The target is a dienelactone hydrolase from Burkholderiaceae: MEFSSRWIDIPAHDGGHFQGYLALPPGGTGPGLLVLQEIFGVNAHIRGVAEQYAAQGYVVLAPDLFWRTSPRLEIGYHGVERVRANELYDQMDKDLALADVSSAAAQLRTLPEIRGKVAAVGFCLGGWLTYAAAAAHVIDIGVSYYGGGIQDALHLADDIVAPMQFHFGEIDPHVPITIASQLRTAFEGRDAEVHTYPEADHGFNCWERETYHPASATLAHERALRFLDQHDLRSMGSAR

The starting binder is a nanobody: EVQLVESGGGLVQAGGSLRLSCVASGITLGLALMAWYRQPPGNERDWVATIIGDNTFYADSVKGRFTVSRDNAKNTLYLQMNSLEPEDTATYYCWDVLRGIWGQGTLVTVSS

The predicted pose of the binder on its target:
């Protein structure tokens, strides 16, 4: 399947502009999808995820959430670069990051290519931001991978009306697996799925890292596509 | 230490207007994710509006009638409510969403 991509400007809420990687589906139109980065930038993996979903018919925008530090910053996974990535994560103002996600969502909703709803898929930092964006009513559907910090904000679940799907690795040292049971309790009786993956570590979806776990990544991606299809396609074009 | 205090509620006729205020102390509202919720008598809390920086989002039931805004110089969040209907009767709360902090609420009663 053939897609096209480019970087676009996104007006920031406080003035200024930042960029996002836009991947368009072969037909040029479709439902909107945000792909929300990890602590390594909108790098080859995040752009690859955007392309995976564009190939499935989504108009995908991956906003550069590191732009306030340095536009289009990409950071490696090991050594001193990993230390730098952790420092950027520790210094990140979560209110600012979420405001930038909301600006990206607004920009995506205005694109002439959009048909239907806007979802988000996010990983690690982006997994947290997906959860927070759903609580803010910024997105219509959320898919969150190994979002650290969600366990400290379980109260946000009460504010979420969007369908949510969560993915956690059972050997993740950064995101305790007890978060899965906490989320199942918090979302009891609501439209949410919580999936756990034996033998999967933090970052199990990233095919460029040692933590990549092909079986878990494949299953999670299939579950994500099914979940998005279930909640998106039937309301396209006529929903508010 | 952080407090949110709502005011501006009261009794109003259908078709009327009210402006609610939420004054923050102990934090700077700035870019914070803030929301308005309402709880009708005997019912669950309903989302009304969200503001993140300058971006705003509204529940379908209030779109075009309500406007959320903030004045950072006064550290205050506002909800302008126009064309009020009896179904808008509720206690209105402001919420610092990420910090999990609610105001005490201000009652709005819309008479028919």
């Amino acid at each position: 399947m053939e897609f096209s991509s480019r970087w676009i400007d996104i007006p920031a809420h406080d003035g200024g502009h930042f960029q996002g990687y836009l991947a368009l589906p072969p037909g040029g139109t479709g439902p909107g999808l945000l792909v929300l980065q990890e602590i390594f930038g909108v790098n080859a993996h995040i752009r690859g995820v955007a392309e995976q979903y564009a190939a499935q018919g989504y108009v995908v925008l991956a906003p550069d959430l590191f732009w306030r530090t340095s536009p289009r910053l990409e950071i490696g996974y090991h050594g001193v670069e990993r230390v730098r990535a952790n420092e950027l994560y520790d210094q990140m103002d979560k209110d600012l990051a979420l405001a930038d996600v909301s600006s990206a969502a607004a920009q995506l909703r205005t694109l002439p290519e959009i048909r239907g709803k806007v979802a988000a898929v996010g990983f690690c930092l982006g997994g947290w931001l997906t959860y927070a964006a759903a609580a803010a009513h910024v997105i219509d559907i959320g898919v969150s991978y190994y979002g650290g910090g969600i366990q400290d904000a379980l109260h946000l679940a009460d504010d979420i009306v969007a369908p949510m799907q969560f993915h956690f690795g059972e050997i993740d040292p950064h995101v305790p697996i007890t978060i899965a049971s906490q989320l199942r309790t918090a979302f009891e009786g609501r439209d949410a799925e919580v999936h756990t993956y034996p033998e999967a570590d933090h970052g199990f979806n990233c095919w460029e890292r040692e933590t990549y776990h092909p079986a878990s990544a494949t299953l999670a991606h299939e579950r994500a596509l099914r979940f998005l299809d279930q909640h998106d396609l039937r309301s396209m074009g006529s929903a508010r | 230490e952080v407090q949110l205090v709502e005011s501006g509620g009261g009794l109003v006729q259908a078709g009327g207007s009210l402006r609610l205020s939420c004054v923050a102390s102990g934090i700077t509202l700035g870019l914070a994710l803030m929301a308005w919720y309402r709880q009708p008598p005997g019912n669950e809390r309903d989302w009304v509006a969200t503001i993140i920086g300058d971006n705003t989002f509204y529940a379908d039931s209030v779109k075009g009638r309500f406007t959320v805004s903030r004045d950072n110089a006064k550290n205050t969040l506002y909800l302008q409510m126009n064309s009020l209907e009896p179904e808008d009767t509720a206690t209105y709360y402001c919420w610092d969403v990420l910090r999990g902090i609610w105001g005490q609420g201000t009652l709005v009663t819309v008479s028919s």

The site is mostly helical. The target's Leu98, Ala136 and Leu156 offer nonpolar surface, alongside polar groups from His13, Asp95, Ser102, Ser103, His155 and Asp159. The nanobody meets it with all three CDR loops and part of its framework. Residues are numbered sequentially along each chain, not by an antibody scheme. Every structure and binding outcome here is a prediction, with no experiment behind it.

With Ile52→Tyr in CDR2, the binder is predicted to fall far short of the starting design. Ile52 rests against the target's Leu98 and Ala99, whereas the tyrosine variant has no reliable binding pose. A large ring may not fit so close to the helix.

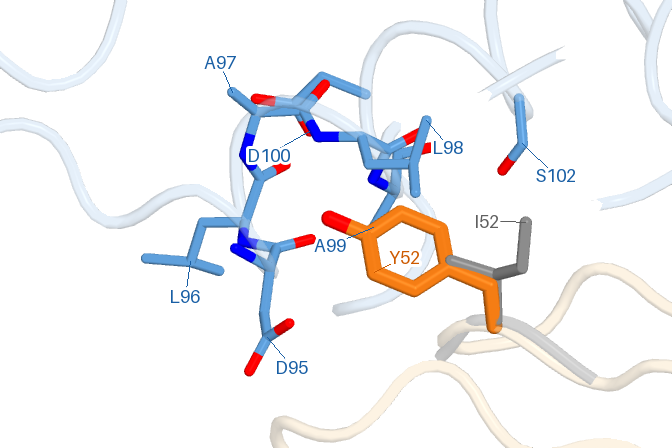
Ile52→Tyr laid onto the earlier pose near the target's Leu98 and Ala99, with the old side chain gray, the new one orange and target residues blue. Only one of the repeated predictions is pictured each time, with dashes for its possible hydrogen bonds; the text counts only contacts that most of the models share.

The Ile52→Arg variant's predicted affinity drops sharply, and it too cannot be placed with confidence. Arginine would bring a long, charged side chain to the same nonpolar spot, so size, charge or both could be responsible.

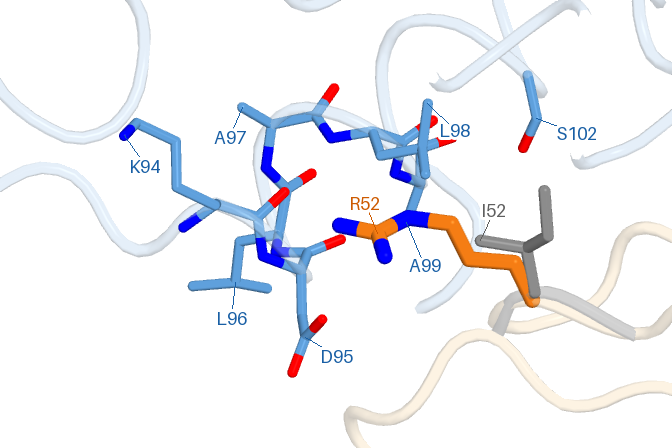
Ile52→Arg laid onto the earlier pose, beside the target's Asp95, Leu98 and Ala99.

In the model, Leu33→Val + Asn55→Lys appears to compromise binding severely. The binder's Leu33, in CDR1, lies against the target's Leu98 and Ala136, while Asn55 in CDR2 hydrogen-bonds to the target's Ser102 and Ser103. The variant finds no convincing pose. Valine has less reach than leucine, and lysine cannot accept hydrogen bonds as an amide does, so either could be at fault.

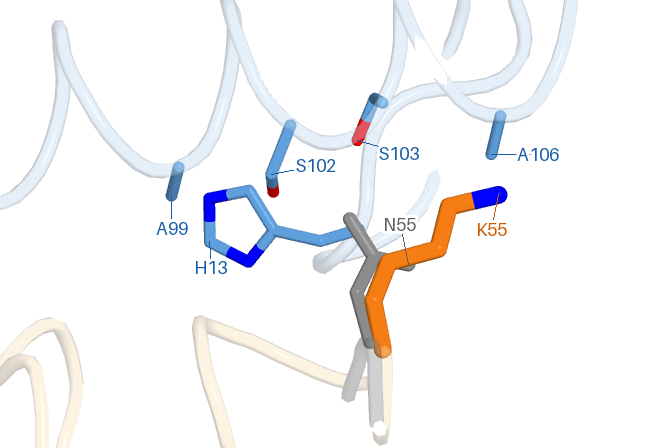
Asn55→Lys laid onto the earlier pose, near the target's Ser102 and Ser103.

With Leu33→Phe alone, the binder is expected to do far worse than the starting design, and its placement is again uncertain. Phenylalanine is still hydrophobic, which suggests that shape matters in the space beside the target's Leu98 and Ala136.

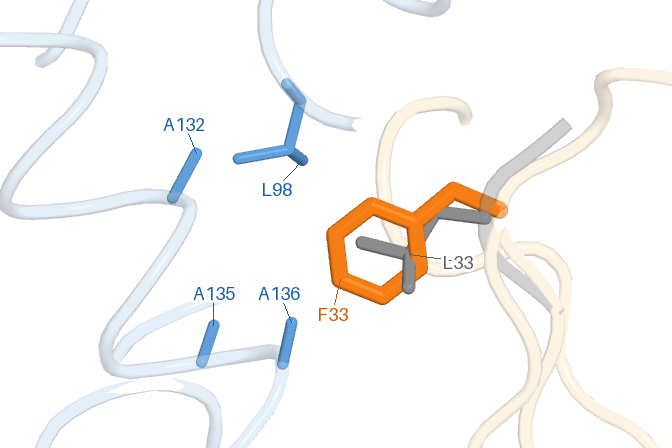
Leu33→Phe beside the target's Leu98, Ala132, Ala135 and Ala136.

The Ile52→Pro variant's computed affinity rises greatly, making it the current lead. Proline sits against the target's Ser102, where isoleucine met Leu98 and Ala99. Elsewhere, the binder's Leu33 gains a backbone hydrogen bond to the target's Asp95, and the binder's own Leu98, in CDR3, picks up contacts with the target's Lys94 and Asp95. A compact, rigid residue may let the other loops settle closer, which would also fit the results for tyrosine and arginine.

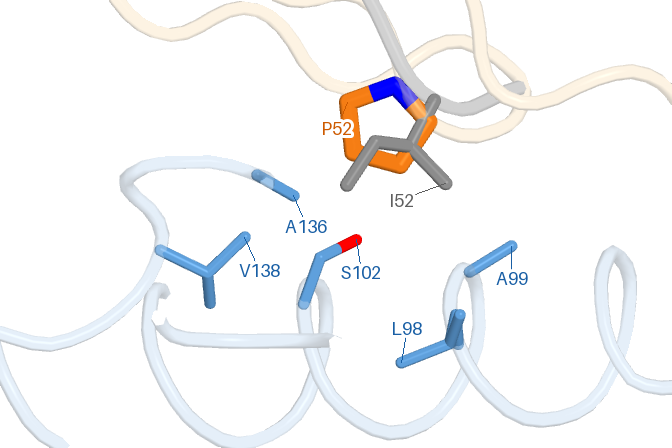
Ile52→Pro with the target's Leu98, Ala99 and Ser102.

Arg99→Gln, in CDR3, appears to weaken predicted binding greatly relative to the current lead. Arginine forms a salt bridge with the target's Asp95, while neutral glutamine only grazes the target's His155. The lost charge pair is the likely cause.

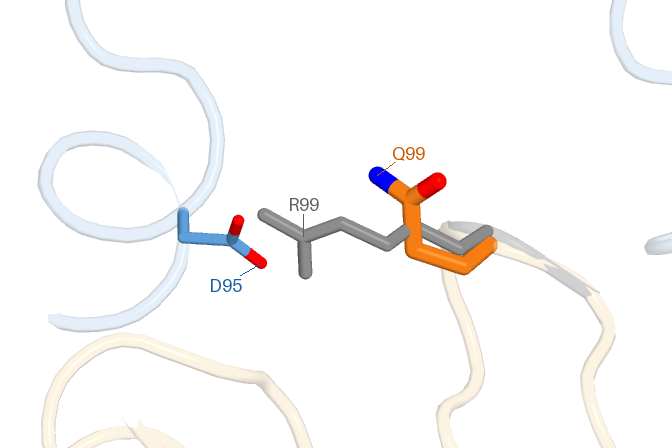
Arg99→Gln and the target's Asp95.

With Asp54→Ser + Asn55→Tyr in CDR2, the binder is predicted to trail the current lead by a wide margin. Asp54 hardly reaches the target's His13, but Asn55 hydrogen-bonds to the target's Ser102, Ser103 and the backbone of Ala99. No dependable pose emerges for the variant. Replacing that small amide with a ring is the likelier problem, though the two mutations are not separated.

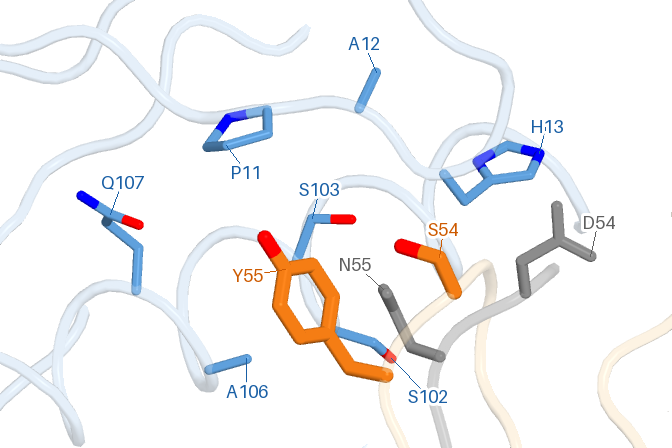
Asp54→Ser + Asn55→Tyr near the target's His13, Ser102 and Ser103.

The Leu33→His + Asp54→Leu variant's modelled affinity falls steeply. His33 keeps the backbone hydrogen bond to the target's Asp95 and touches its Leu98 and Ala136. Leu54 gains packing and a backbone hydrogen bond with the target's His13. These contacts do not explain the loss, although burying a polar histidine against nonpolar surface could be costly.

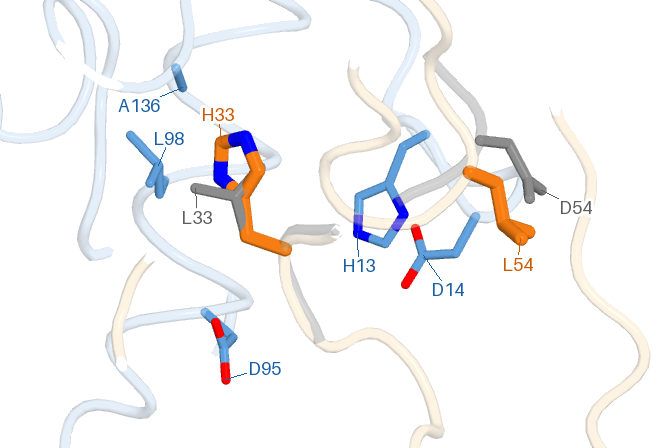
Leu33→His + Asp54→Leu with the target's His13, Asp95, Leu98 and Ala136.

By the calculation, Leu31→Gln + Asp54→Asn appears to boost binding, and both mutations join Pro52 in the current lead. Before the change, Leu31 in CDR1 only brushes the target's Asp95. Gln31 instead hydrogen-bonds to the target's His13 and lies against both it and Leu96. Asn54 turns a glancing contact with that same histidine into packing and a backbone hydrogen bond. Neutral amides seem to suit this polar loop, but the credit belongs to the pair.

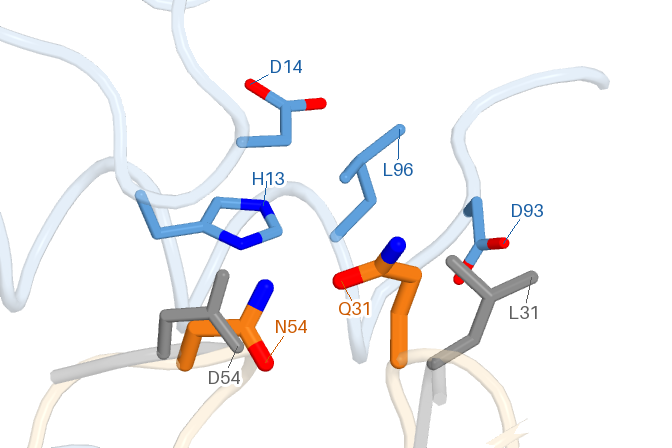
Leu31→Gln + Asp54→Asn around the target's His13, Asp14 and Leu96.

With Thr56→Asp in CDR2, the binder is predicted to underperform the current lead badly. Neither residue makes a lasting contact with the target, yet the nanobody shifts. Its Gly30, Asn54 and Asn55 find new contacts with the target's His13, Pro11 and Ala106, respectively. Meanwhile, its Gln31 stops packing against His13, and its Leu33 loses hold of the target's Asp95 and Ala136. The effect looks indirect, perhaps through a change in the loop's preferred shape.

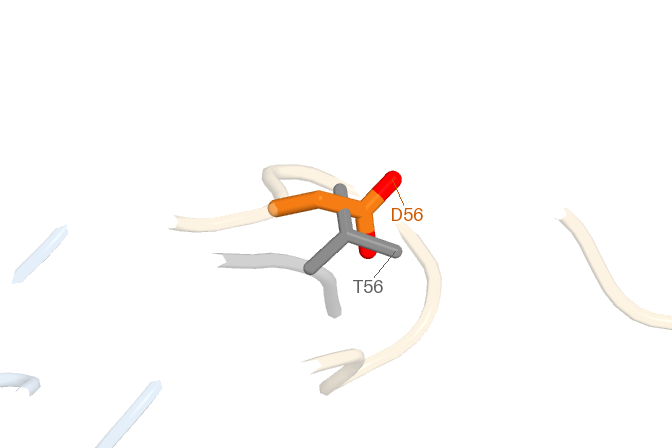
Thr56→Asp, with no target residue near enough to draw.

The Trp95→Tyr variant's predicted affinity increases, and it becomes the current lead. By this stage the tryptophan, in CDR3, only skims the target's His155 and Asp159. Tyrosine lies against Asp159 and hydrogen-bonds to it, while the binder's framework Tyr37 gives up its own bond to that aspartate. A smaller ring may position a donor better for the carboxylate.

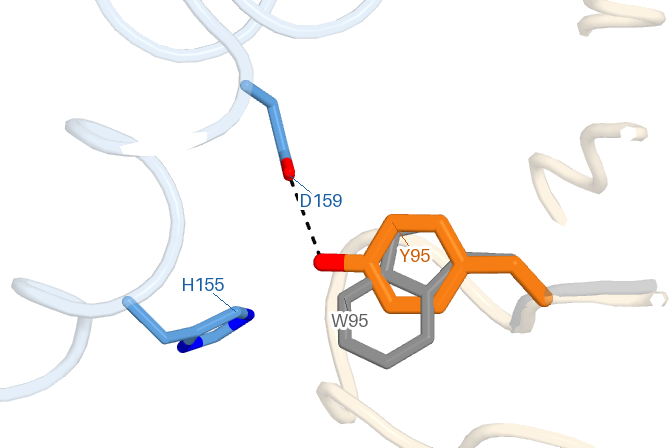
Trp95→Tyr beside the target's His155 and Asp159.

Phe57→Leu + Tyr95→His appears to strengthen modelled binding, and both are carried forward. In CDR2, Leu57 keeps phenylalanine's contact with the target's Val138 but not with Ser102. His95 retains the hydrogen bond to the target's Asp159, without tyrosine's packing. The binder's Leu33 now reaches the target's Leu98, and the binder's Leu98 reaches the target's Leu156, although the binder's Val97 loses a backbone hydrogen bond to His155. Together, the smaller side chains may allow a closer hydrophobic fit.

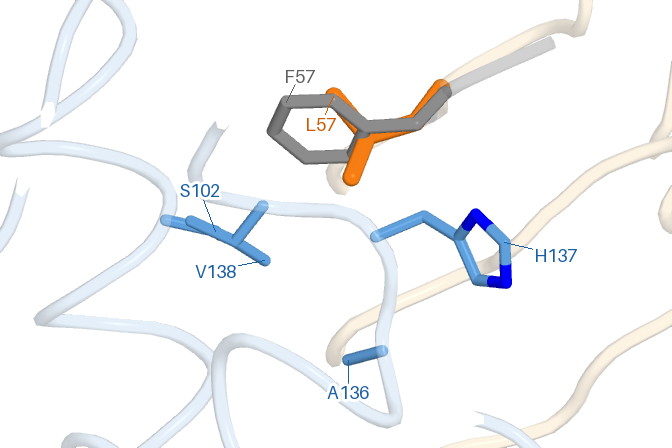
Phe57→Leu near the target's Ser102, His137 and Val138.

With Ala32→Tyr + Gly100→Val, the binder is expected to fall far behind the current lead. Ala32 in CDR1 and Gly100 in CDR3 make only faint contact with the target's Asp95 and His155, respectively, and the variant has no trustworthy pose. Added bulk could crowd the interface, or valine could disfavor a backbone shape that glycine allows.

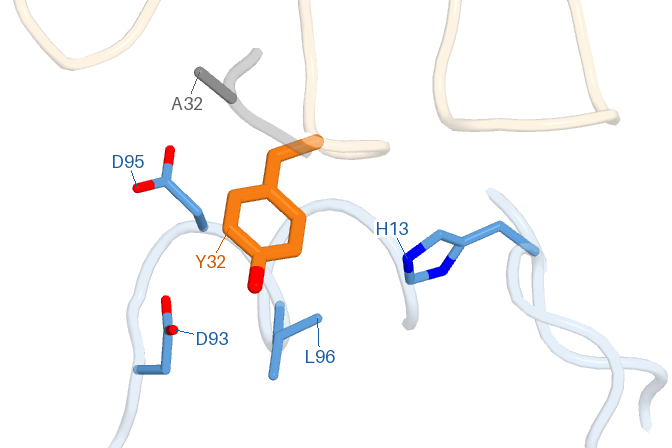
Ala32→Tyr near the target's His13, Asp95 and Leu96.

The Leu98→Gly variant's computed affinity plummets. This CDR3 leucine nestles among the target's Lys94, Asp95, Leu98, Trp128 and Leu156, and its backbone hydrogen-bonds to His155. With glycine, the binder can no longer be placed reliably. Removing the side chain probably takes away a hydrophobic anchor and loosens the loop.

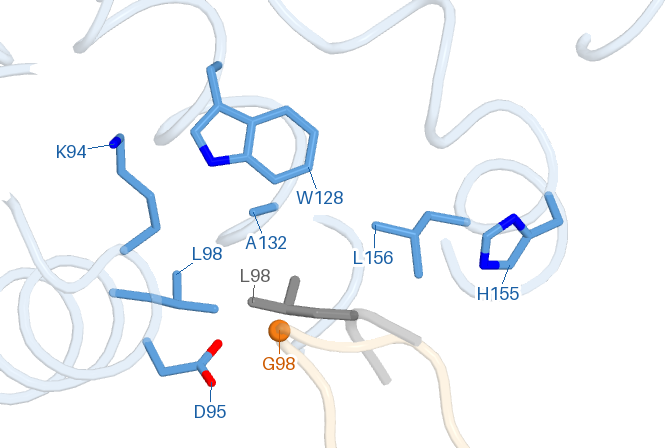
The binder's Leu98→Gly amid the target's Lys94, Leu98, Trp128 and Leu156.

In the prediction, Asn54→Glu + Val97→Leu appears to compromise binding, so the current lead stays. In CDR3, Leu97 improves on valine's light touch by packing against the target's Ala135, Ala136, Leu156 and Asp159, and the binder's Tyr37 regains its bond to Asp159. However, Glu54 loses asparagine's hydrogen bonds to the target's His13. The binder's Gln31 and Asn55 also stop packing there, and Asn55 loses its bond to the target's Ala99 backbone. The losses around His13 seem to outweigh the added packing, though neither mutation is tested alone.

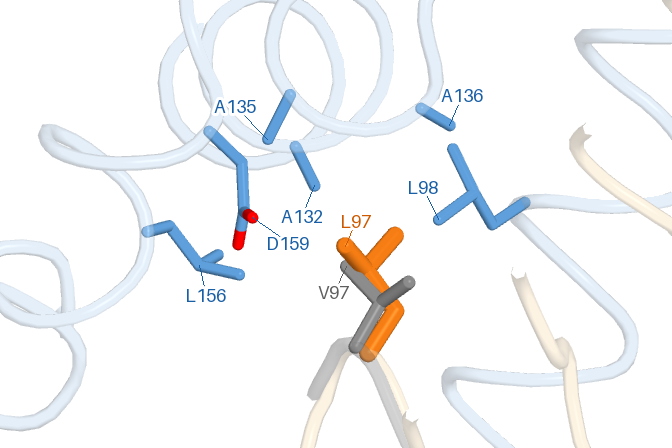
Val97→Leu with the target's Ala135, Ala136, Leu156 and Asp159.

The best design overall carries Leu31→Gln + Ile52→Pro + Asp54→Asn + Phe57→Leu + Trp95→His. Its modelled interface is confident, and it is predicted to bind far better than the starting nanobody.

Its sequence is: EVQLVESGGGLVQAGGSLRLSCVASGITLGQALMAWYRQPPGNERDWVATIPGNNTLYADSVKGRFTVSRDNAKNTLYLQMNSLEPEDTATYYCHDVLRGIWGQGTLVTVSS

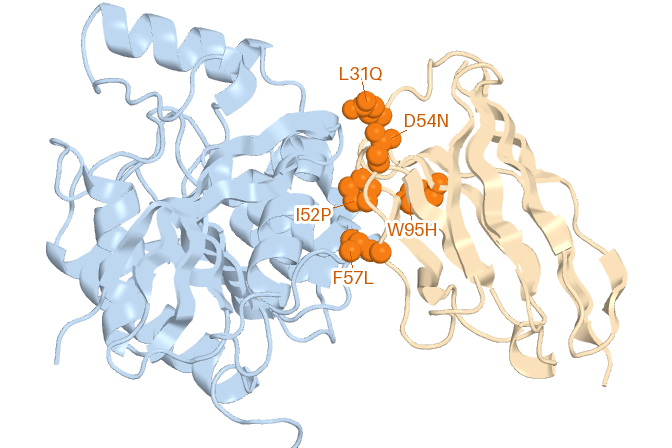
The whole final complex, with the target pale blue, the binder pale orange and side chains that differ from the start as orange spheres.

Against this target, the predictions favor well-fitted aliphatic side chains on the nonpolar surface: leucine at binder position 98, reaching the target's Trp128 and Leu156, and leucine at 33, against its Leu98 and Ala136. They also favor compact proline at 52, beside the target's Ala99 and Ser102.

The polar groups call for matching partners. The favored binder has arginine at 99, which pairs with the target's Asp95 in the earlier poses, a hydrogen-bonding ring smaller than tryptophan at 95 for Asp159, and asparagine at 55 for Ser102 and Ser103. Neutral amides at 31 and 54 engage the target's His13, and leucine at 57 covers its Val138. The evidence for 31, 54, 55 and 57 comes only from paired mutations. The binder's Tyr37, Trp47 and Thr50 meet the target around Ala136 and His137, but no alternatives are tested there.

The predictions argue against long or bulky side chains at binder position 52, an aromatic ring at 33, stripping the side chain from 98 and neutralizing 99. They also suggest caution about enlarging 32 and 100 together, and they disfavor aspartate at 56, which disturbs the modelled interface without any steady contact of its own.